Client: The target is the bacterial bifunctional deaminase-reductase C-terminal domain-containing protein.

Its sequence: MGKVILGVTISLDGFAEDNNGSVGALYPDLDTLRNSEVLRESIRTTGSVVMAWKEFAMAEDPDWFAGNYEYQVPIFVFTDKAPKKHPKETDKLSFTFVTDGIENAIRQAKAAAGNKNVTIIGSASTTQQCLKAGLADELHIDIIPVFLKGGFSAI

The starting minibinder: SSSEEEEKNEKSRKELLAILAEAKKEAEEEIKKTGSEEAKKALKIANALEKLANSDVTVEAFPLLMRGNESKPEIKELALELIEVAS

The two are predicted to dock like this:
């Protein structure tokens, strides 16, 4: 059966802070390298996504997800808020705003994923919560070897 | 097949550790020169990543990815340490 994957992206500058776990906004040249085998495999094997409101809300326009987000799958946002406007959905992309906690978001995400994995977008607070409560099956740490002030010759 | 995968992962682990060692050296030099808080944070992150890379995780080649069983107490503890220093 599918697994619950806690996905974290770390650089030597800290956590990636965008709303989809991408570091593209921080390191544009590295983003083309991240269109790598690892990202493609994650996209292929993910059946649903769990994220906190903070990650969801970083999209300036919630309609951006449709056609642009790497994961075109059911998305479960754990939150005590509802968006002012429900995001644009497609045949594959949907949004559920779960107000009764991350465990229920994961449970619903598992059901939506079927045989595929659930990917949790691992911001700092979400990652701590998941690790402390043992909510994931695997921890995937994607390391961006960016040096101070961009001087590191990665790759 | 399984032996080939283990060999690839060990090669990737050595590569990751070498990258981290170089990053630590550069951070230490910057700390000596300027006392940079960014360099101090980078050193802490590199040390935490090094501890994880030396634990029972799988390290994959490019982009560098560590995969660990969250239920193992050592991996959980080291991951929590990483998250704290990276925050």
């Amino acid at each position: 059966m599918g697994k619950v994957i806690l996905g974290v992206t770390i650089s030597l500058d800290g956590f990636a802070e965008d709303n989809n776990g991408s570091v593209g906004a921080l390191y544009p040249d590295l983003d083309t390298l991240r269109n790598s085998e690892v990202l493609r495999e994650s996209i292929r094997t993910t059946g649903s996504v769990v994220m906190a409101w903070k990650e969801f809300a970083m999209a300036e326009d919630p309609d951006w997800f449709a056609g642009n987000y790497e994961y075109q799958v059911p998305i479960f946002v754990f939150t005590d808020k509802a968006p002012k406007k429900h995001p644009k959905e497609t045949d594959k992309l949907s949004f559920t705003f779960v107000t009764d906690g991350i465990e229920n978001a994961i449970r619903q995400a598992k059901a939506a994923a079927g045989n595929k994995n659930v990917t949790i977008i691992g911001s700092a607070s979400t990652t701590q919560q998941c690790l402390k409560a043992g909510l994931a099956d695997e921890l995937h740490i994607d390391i961006i070897p960016v040096f101070l002030k961009g001087g590191f010759s990665a790759i | 097949s399984s032996s080939e995968e283990e060999e690839k992962n060990e090669k990737s682990r050595k590569e990751l550790l070498a990258i981290l060692a170089e990053a630590k050296k550069e951070a230490e030099e910057e700390i000596k020169k300027t006392g940079s808080e960014e360099a101090k944070k980078a050193l802490k992150i590199a040390n935490a990543l090094e501890k994880l890379a030396n634990s029972d995780v799988t390290v994959e080649a490019f982009p560098l990815l560590m995969r660990g069983n969250e239920s193992k107490p050592e991996i959980k503890e080291l991951a929590l340490e990483l998250i704290e220093v990276a925050s």

Consultant: Everything said here about structures and binding comes from computed predictions, not measurements.

Client: The first mutant is P63L. This binder loop proline rests against target S36 and V38. What happens?

Consultant: It is predicted to bind far more weakly than the start, which remains the parent, meaning the best design so far. No reliable pose emerges. Proline's rigid ring may shape the loop leading into the binder's second strand.

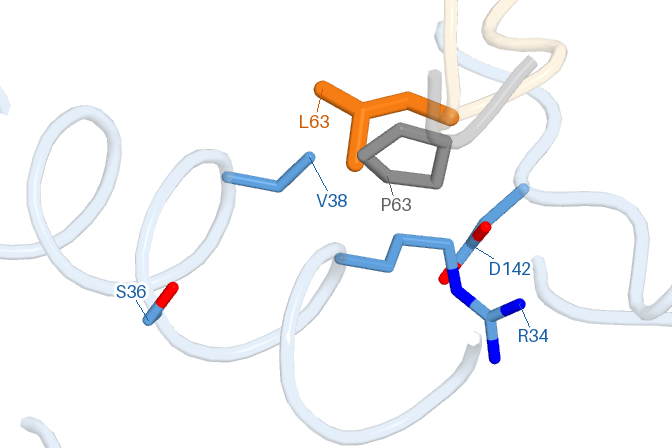
P63L near target S36 and V38, with the old side chain gray, the new one orange and target residues blue. Dashes in these pictures mark polar contacts in a single prediction; the description keeps to bonds found in a majority of the models.

Client: What about L49K with L52F, in the second helix? L49 lies against target I143, and L52 grazes target I141.

Consultant: Predicted binding is much weaker, with no dependable placement. A charge beside hydrophobic I143 could be costly, or the phenylalanine could crowd its neighbors, but the two effects cannot be separated.

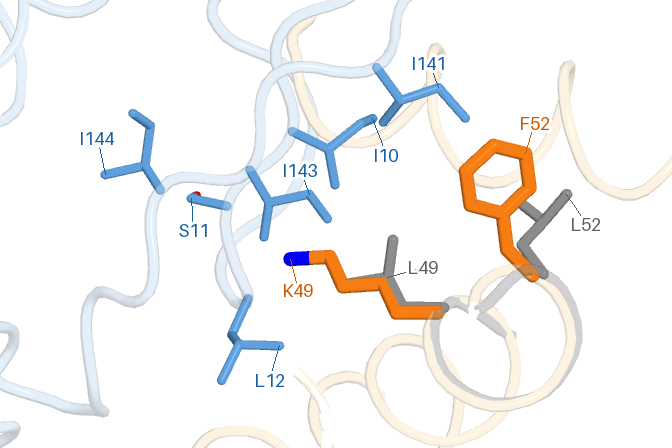
L49K and L52F, overlaid on the parent's pose, near target L12, I141 and I143.

Client: And M66Y, in the second strand? The methionine touches target I141 and I143, and its backbone hydrogen-bonds to I141.

Consultant: This mutant is predicted to bind more tightly and becomes the parent. Yet Y66 only brushes target L139, H140 and I141, and binder L64 loses its backbone bond to target I143. The contacts do not explain the gain.

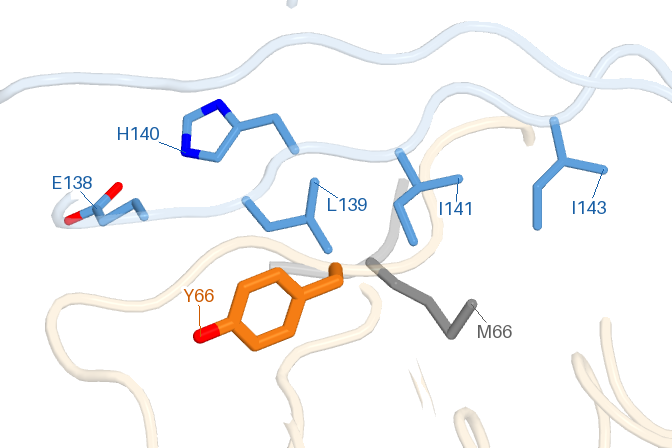
M66Y beside target L139, H140, I141 and I143.

Client: Next come L49V, L65E, R67N and I83E. On the target, L49 touches I143, L65 makes a backbone bond with I141, R67 meets H140, and I83 sits against F15, T127 and Q128.

Consultant: This mutant is predicted to bind far more weakly, and the pose becomes uncertain. Shrinking one hydrophobic side chain and replacing two with charges plausibly undermines packing, though no single swap can be blamed.

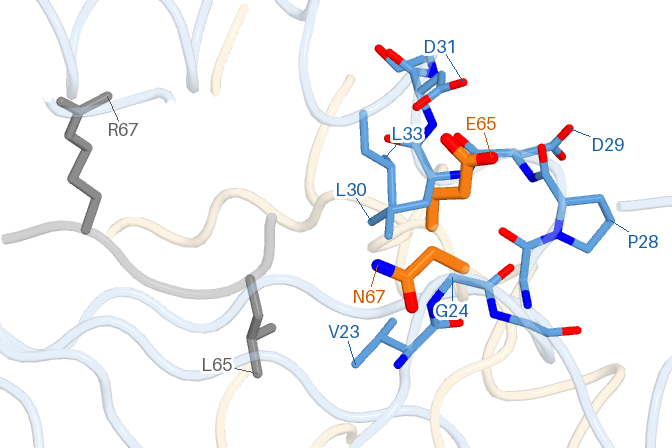
L65E and R67N, overlaid on the parent's pose, near target Y27, D29 and L33.

Client: How does A86K fare? That alanine, in the third helix, touches target F15.

Consultant: Much weaker binding is predicted, without a trustworthy pose. The helix probably approaches the target too closely here to accommodate a long, charged lysine.

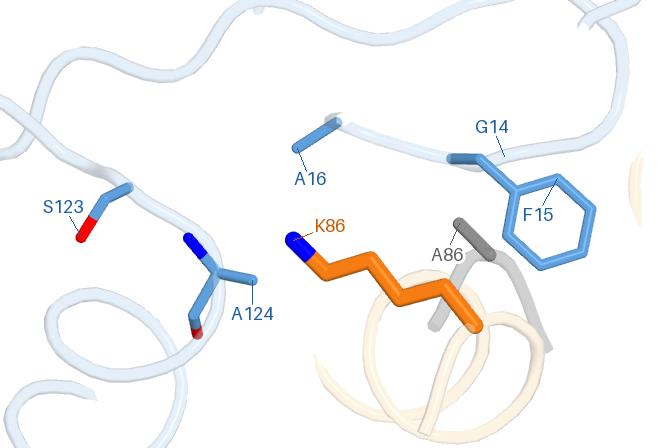
A86K near target G14, F15 and A124.

Client: Now E38Y in the second helix, L64D in the loop, and N69I and E70G in the second strand. The old residues only skim the target: E38 at L148, L64 at I141 and D142, and both N69 and E70 at D137.

Consultant: The mutant is predicted to bind more tightly, so all four swaps join the parent. Binder Y38 hydrogen-bonds to target D13 and the G151 backbone, and touches K149 and F152. Binder D64 hydrogen-bonds to target Y27, I69 meets target E138 and H140, and G70 pairs with the backbone of target L139.

The pose also shifts, bringing the first helix against target P145 and F152. The broader interface probably helps, but the credit belongs to the set.

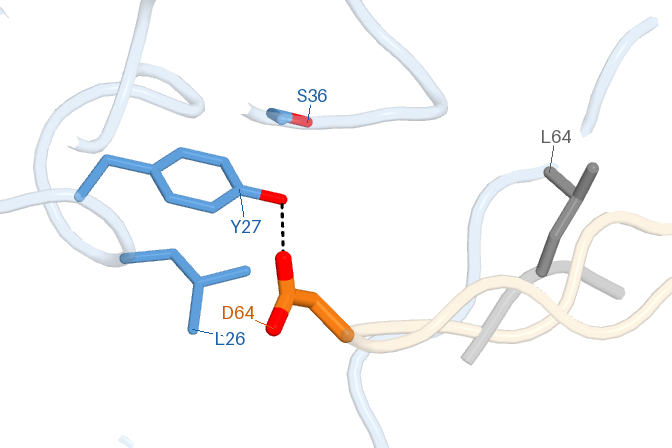
L64D, with the old binder overlaid on the new pose, near target L26, Y27 and S36.

Client: What does F62M do? This first-strand ring leans on target E37 and V38.

Consultant: Predicted binding is about the same, and the parent stays. Methionine keeps the V38 contact, suggesting that a flexible hydrophobic chain can stand in for the ring.

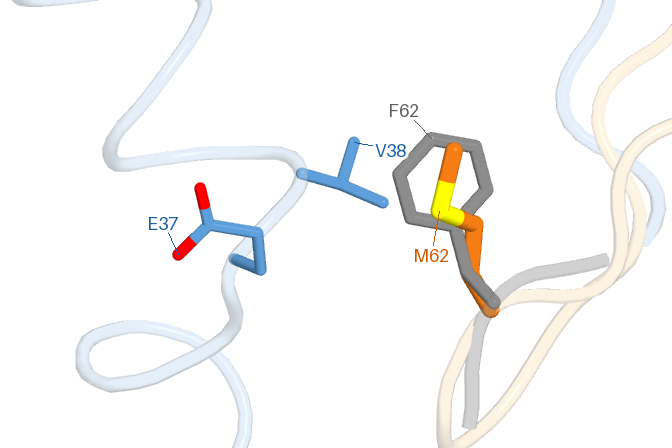
F62M beside target E37 and V38.

Client: Consider L16Y, E26Q, L65H and L80A. L16 touches target I143, and E26 target F152. L65 meets target V38, D142 and I144, while L80 meets target Q128, L131 and K132.

Consultant: This combination is predicted to bind far more weakly. Y16 and H65 keep the same partners, but Q26 makes only glancing contact, A80 retains just target L131, and binder Y38 loses target D13. Thinner packing at several sites may add up.

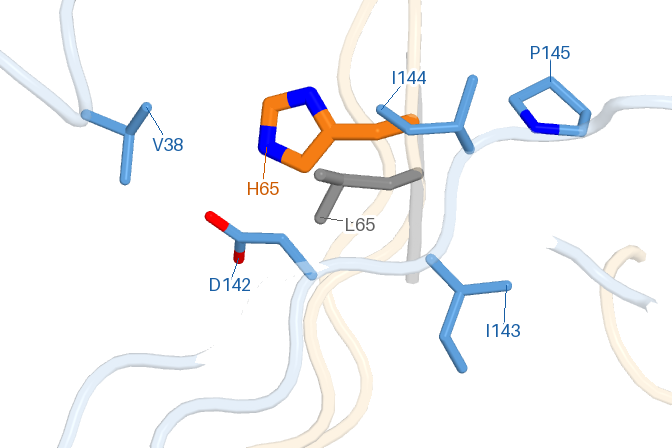
L65H among target V38, D142 and I144.

Client: And L82F, where the third-helix leucine contacts target I10?

Consultant: There is no real change in predicted binding, so leucine stays. The ring reaches target I141 as well as I10. There seems to be room for it, but an added contact need not bring a benefit.

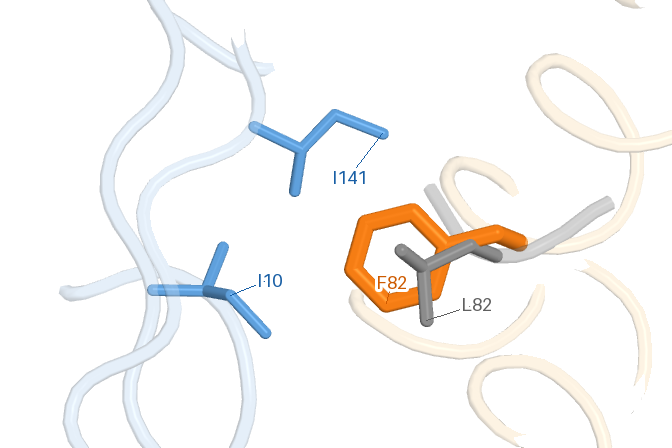
L82F beside target I10 and I141.

Client: What about Y38F with D64E? Y38 hydrogen-bonds to target D13 and G151, and D64 to target Y27.

Consultant: The mutant is predicted to bind about as tightly as the parent and is not kept. F38 loses the hydrogen bonds but lies against target D13, F147, G151 and F152, while E64 bonds to the backbone of target E37 instead. The ring at 38 may matter more than its hydroxyl.

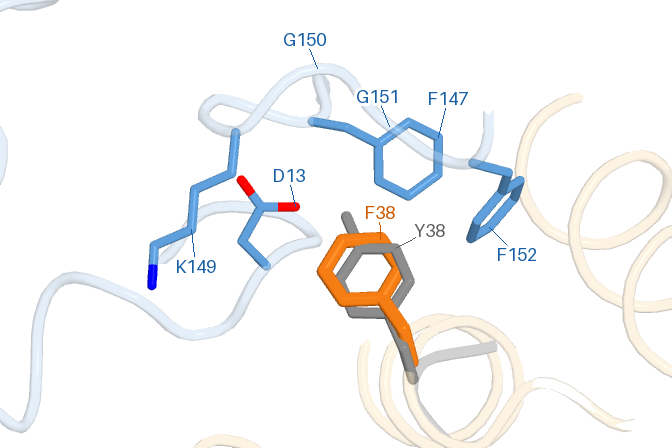
Y38F among target D13, F147, G151 and F152.

Client: I45V shortens a second-helix residue that touches target L12 and D13. Does it matter?

Consultant: Predicted binding holds level, and the parent is unchanged. Valine contacts target G14 instead, while binder I19 picks up target L12, so modest repacking may compensate.

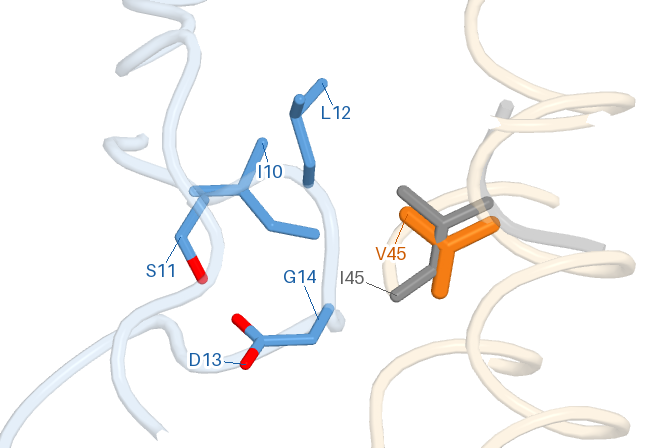
I45V near target L12, D13 and G14.

Client: How about F62V with D64W? F62 rests on target E37 and V38, and D64 has its hydrogen bond to target Y27.

Consultant: With both swaps, the binder is predicted to bind far more weakly. V62 keeps only target V38. W64 spreads over target Y27, D29 and L33 but loses the hydrogen bond. Since methionine at 62 and glutamate at 64 also give up the old E37 and Y27 contacts without evident cost, the likelier trouble is valine's short reach, tryptophan's bulk, or both.

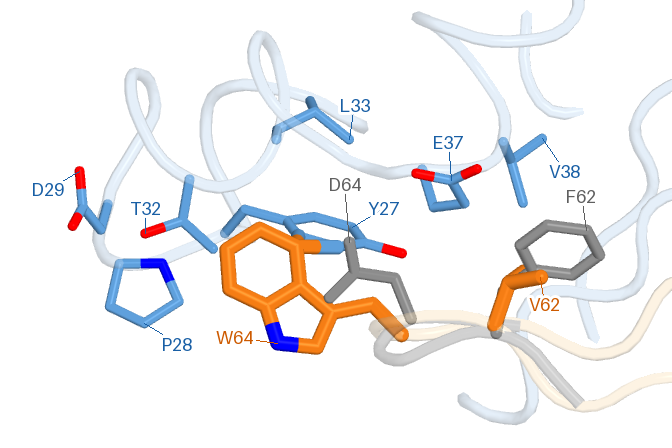
D64W and F62V near target Y27, D29, L33, E37 and V38.

Client: And E30A? This first-helix glutamate lies against target F152.

Consultant: The mutant is expected to bind much like the parent, which stays. Alanine still reaches F152, so that contact apparently needs neither length nor charge.

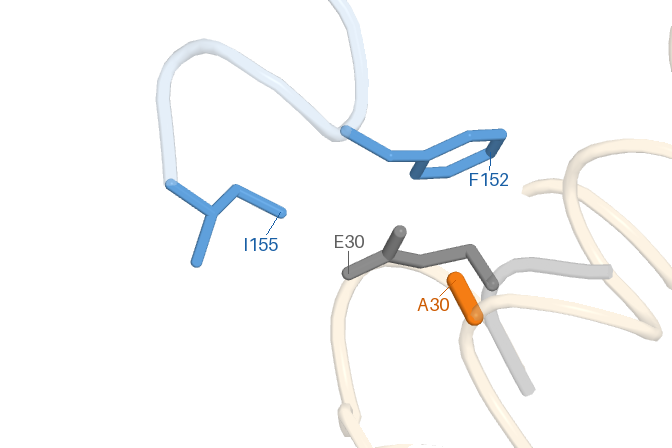
E30A near target F152 and I155.

Client: Next are Y66M and G70M. Y66 touches target P145 and shares a backbone bond with target I143, while G70 shares one with target L139.

Consultant: Predicted binding is essentially unchanged, and neither is adopted. Both backbone bonds survive. M66 gives up target P145, while M70 adds side-chain contact with target L139 and I141. Perhaps these offset each other, or tyrosine's earlier advantage matters less in this pose.

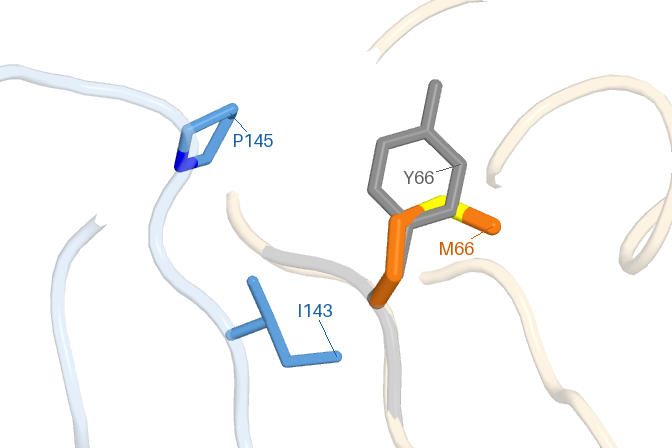
Y66M beside target I143 and P145.

Client: What of R67L with G68L, in the second strand? R67 hydrogen-bonds to target H140 and forms a salt bridge with target D142. G68 pairs with the backbone of target I141.

Consultant: Tighter binding is predicted, and this mutant becomes the parent. L67 still lies against target H140, though the polar bonds are gone. L68 keeps its backbone bond and adds contact with target I143. Elsewhere, binder A42 gains target F147, and A79 gains target L131. Added hydrophobic packing, and perhaps a strand steadied by replacing flexible glycine, seems to outweigh the lost salt bridge. Neither swap can be credited alone.

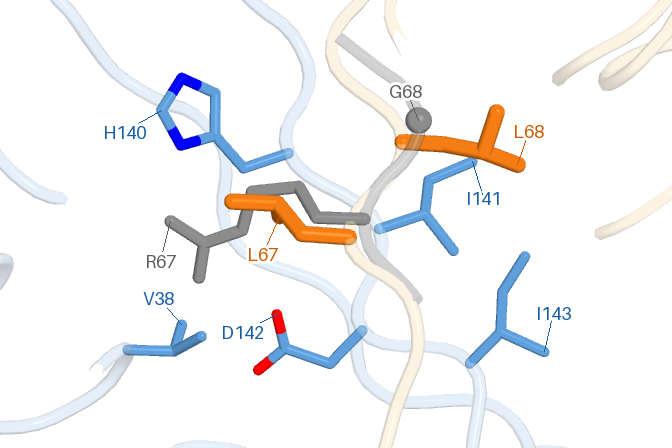
R67L and G68L along target H140, I141, D142 and I143.

Client: And L68W? That leucine touches target I143 and is backbone-bonded to target I141.

Consultant: It is predicted to bind more weakly, so leucine stays. W68 loses both interactions and merely grazes target L139, while binder A42 loses target F147. Tryptophan is probably too bulky to let the strands pair closely here.

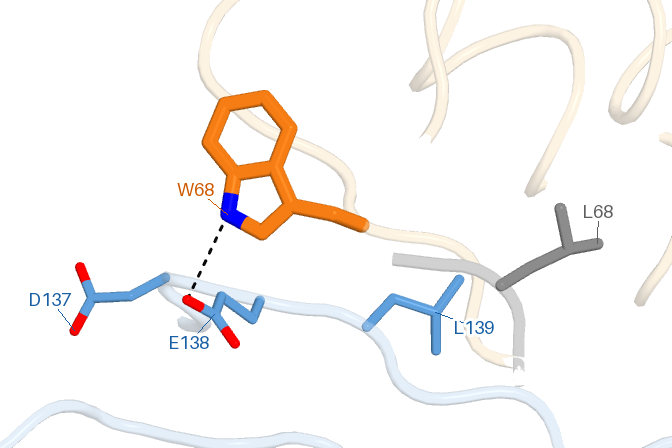
L68W, with the old binder overlaid on the new pose, near target D137, E138 and L139.

Client: Consider L20A, Y38E, A42G and L65K. L20 skims target L12, and Y38 hydrogen-bonds to target D13 while touching G151 and F152. A42 meets target F147 and F152, and L65 meets target D142.

Consultant: Weaker binding is predicted, and the parent stands. K65 forms a salt bridge with target D142, but A20 and E38 make no lasting contact, G42 only brushes target F15, and the pose shifts. The new charge pair apparently cannot make up for the packing lost around target F152, though the swaps cannot be judged separately.

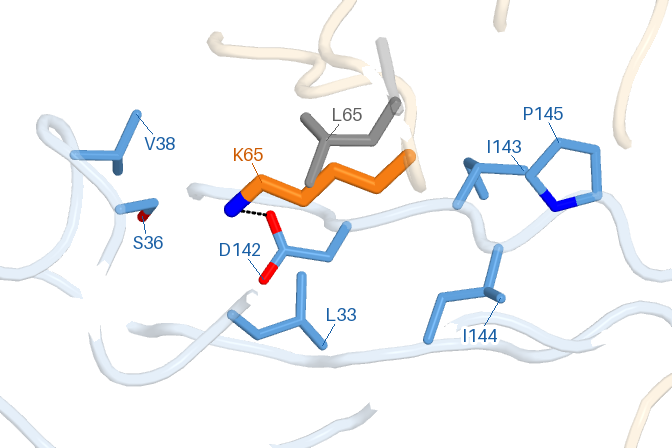
L65K near target V38, D142 and I144.

Client: What about A23Q, A46L, L65I and G70I? Both alanines are just within reach of target L12. L65 touches target D142, and G70 pairs with the backbone of target L139.

Consultant: This mutant is predicted to bind about as well as the parent, which is retained. Q23 reaches target F147, L46 rests on target L12, I65 adds target L33, and I70 lies against target L139 and I141. Meanwhile, binder L16, A79 and I83 lose target I143, L131 and A124, respectively. The gains and losses may cancel.

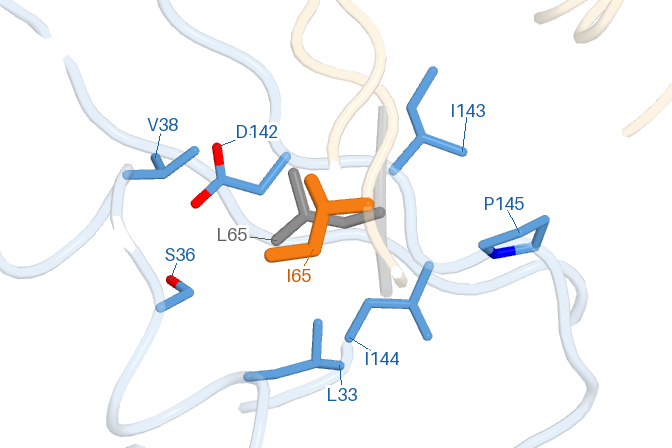
L65I near target L33, V38 and D142.

Client: Which design is best overall?

Consultant: It is the parent that takes in R67L and G68L, on top of M66Y, E38Y, L64D, N69I and E70G. It is predicted to bind far more tightly than the start, with a confidently modelled interface.

Its sequence: SSSEEEEKNEKSRKELLAILAEAKKEAEEEIKKTGSEYAKKALKIANALEKLANSDVTVEAFPDLYLLIGSKPEIKELALELIEVAS

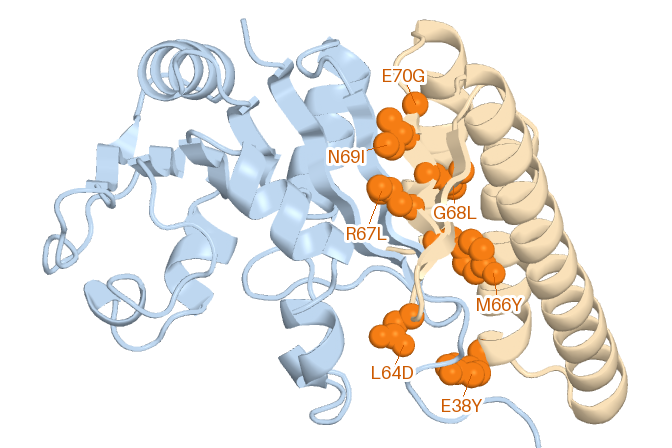
The whole final complex, with the target pale blue, the binder pale orange and side chains that differ from the start as orange spheres.

Client: So what does this target want from a binder?

Consultant: The predictions favor a strand laid alongside the target's own, with binder positions 66, 68 and 70 making backbone bonds to target I143, I141 and L139. Hydrophobic side chains suit that strand: leucine at 67 and isoleucine at 69 against target H140, and a medium-sized leucine at 68 against target I143.

Around it, they favor an aromatic ring at binder 38, near target D13 and F152, and phenylalanine or methionine at 62, against target V38. The helices supply nonpolar packing: binder L16 and L49 on target I143, L80 on target L131, and I83 and a small A86 on target F15. Much of that evidence comes from combined swaps. Binder positions 30, 45, 70 and 82 appear more forgiving.

The predictions argue against replacing P63 with leucine, or placing tryptophan at 68 or lysine at 86. Less directly, they discourage charges at 49 and 83, valine at 62 together with tryptophan at 64, and giving up hydrophobic packing in exchange for a salt bridge.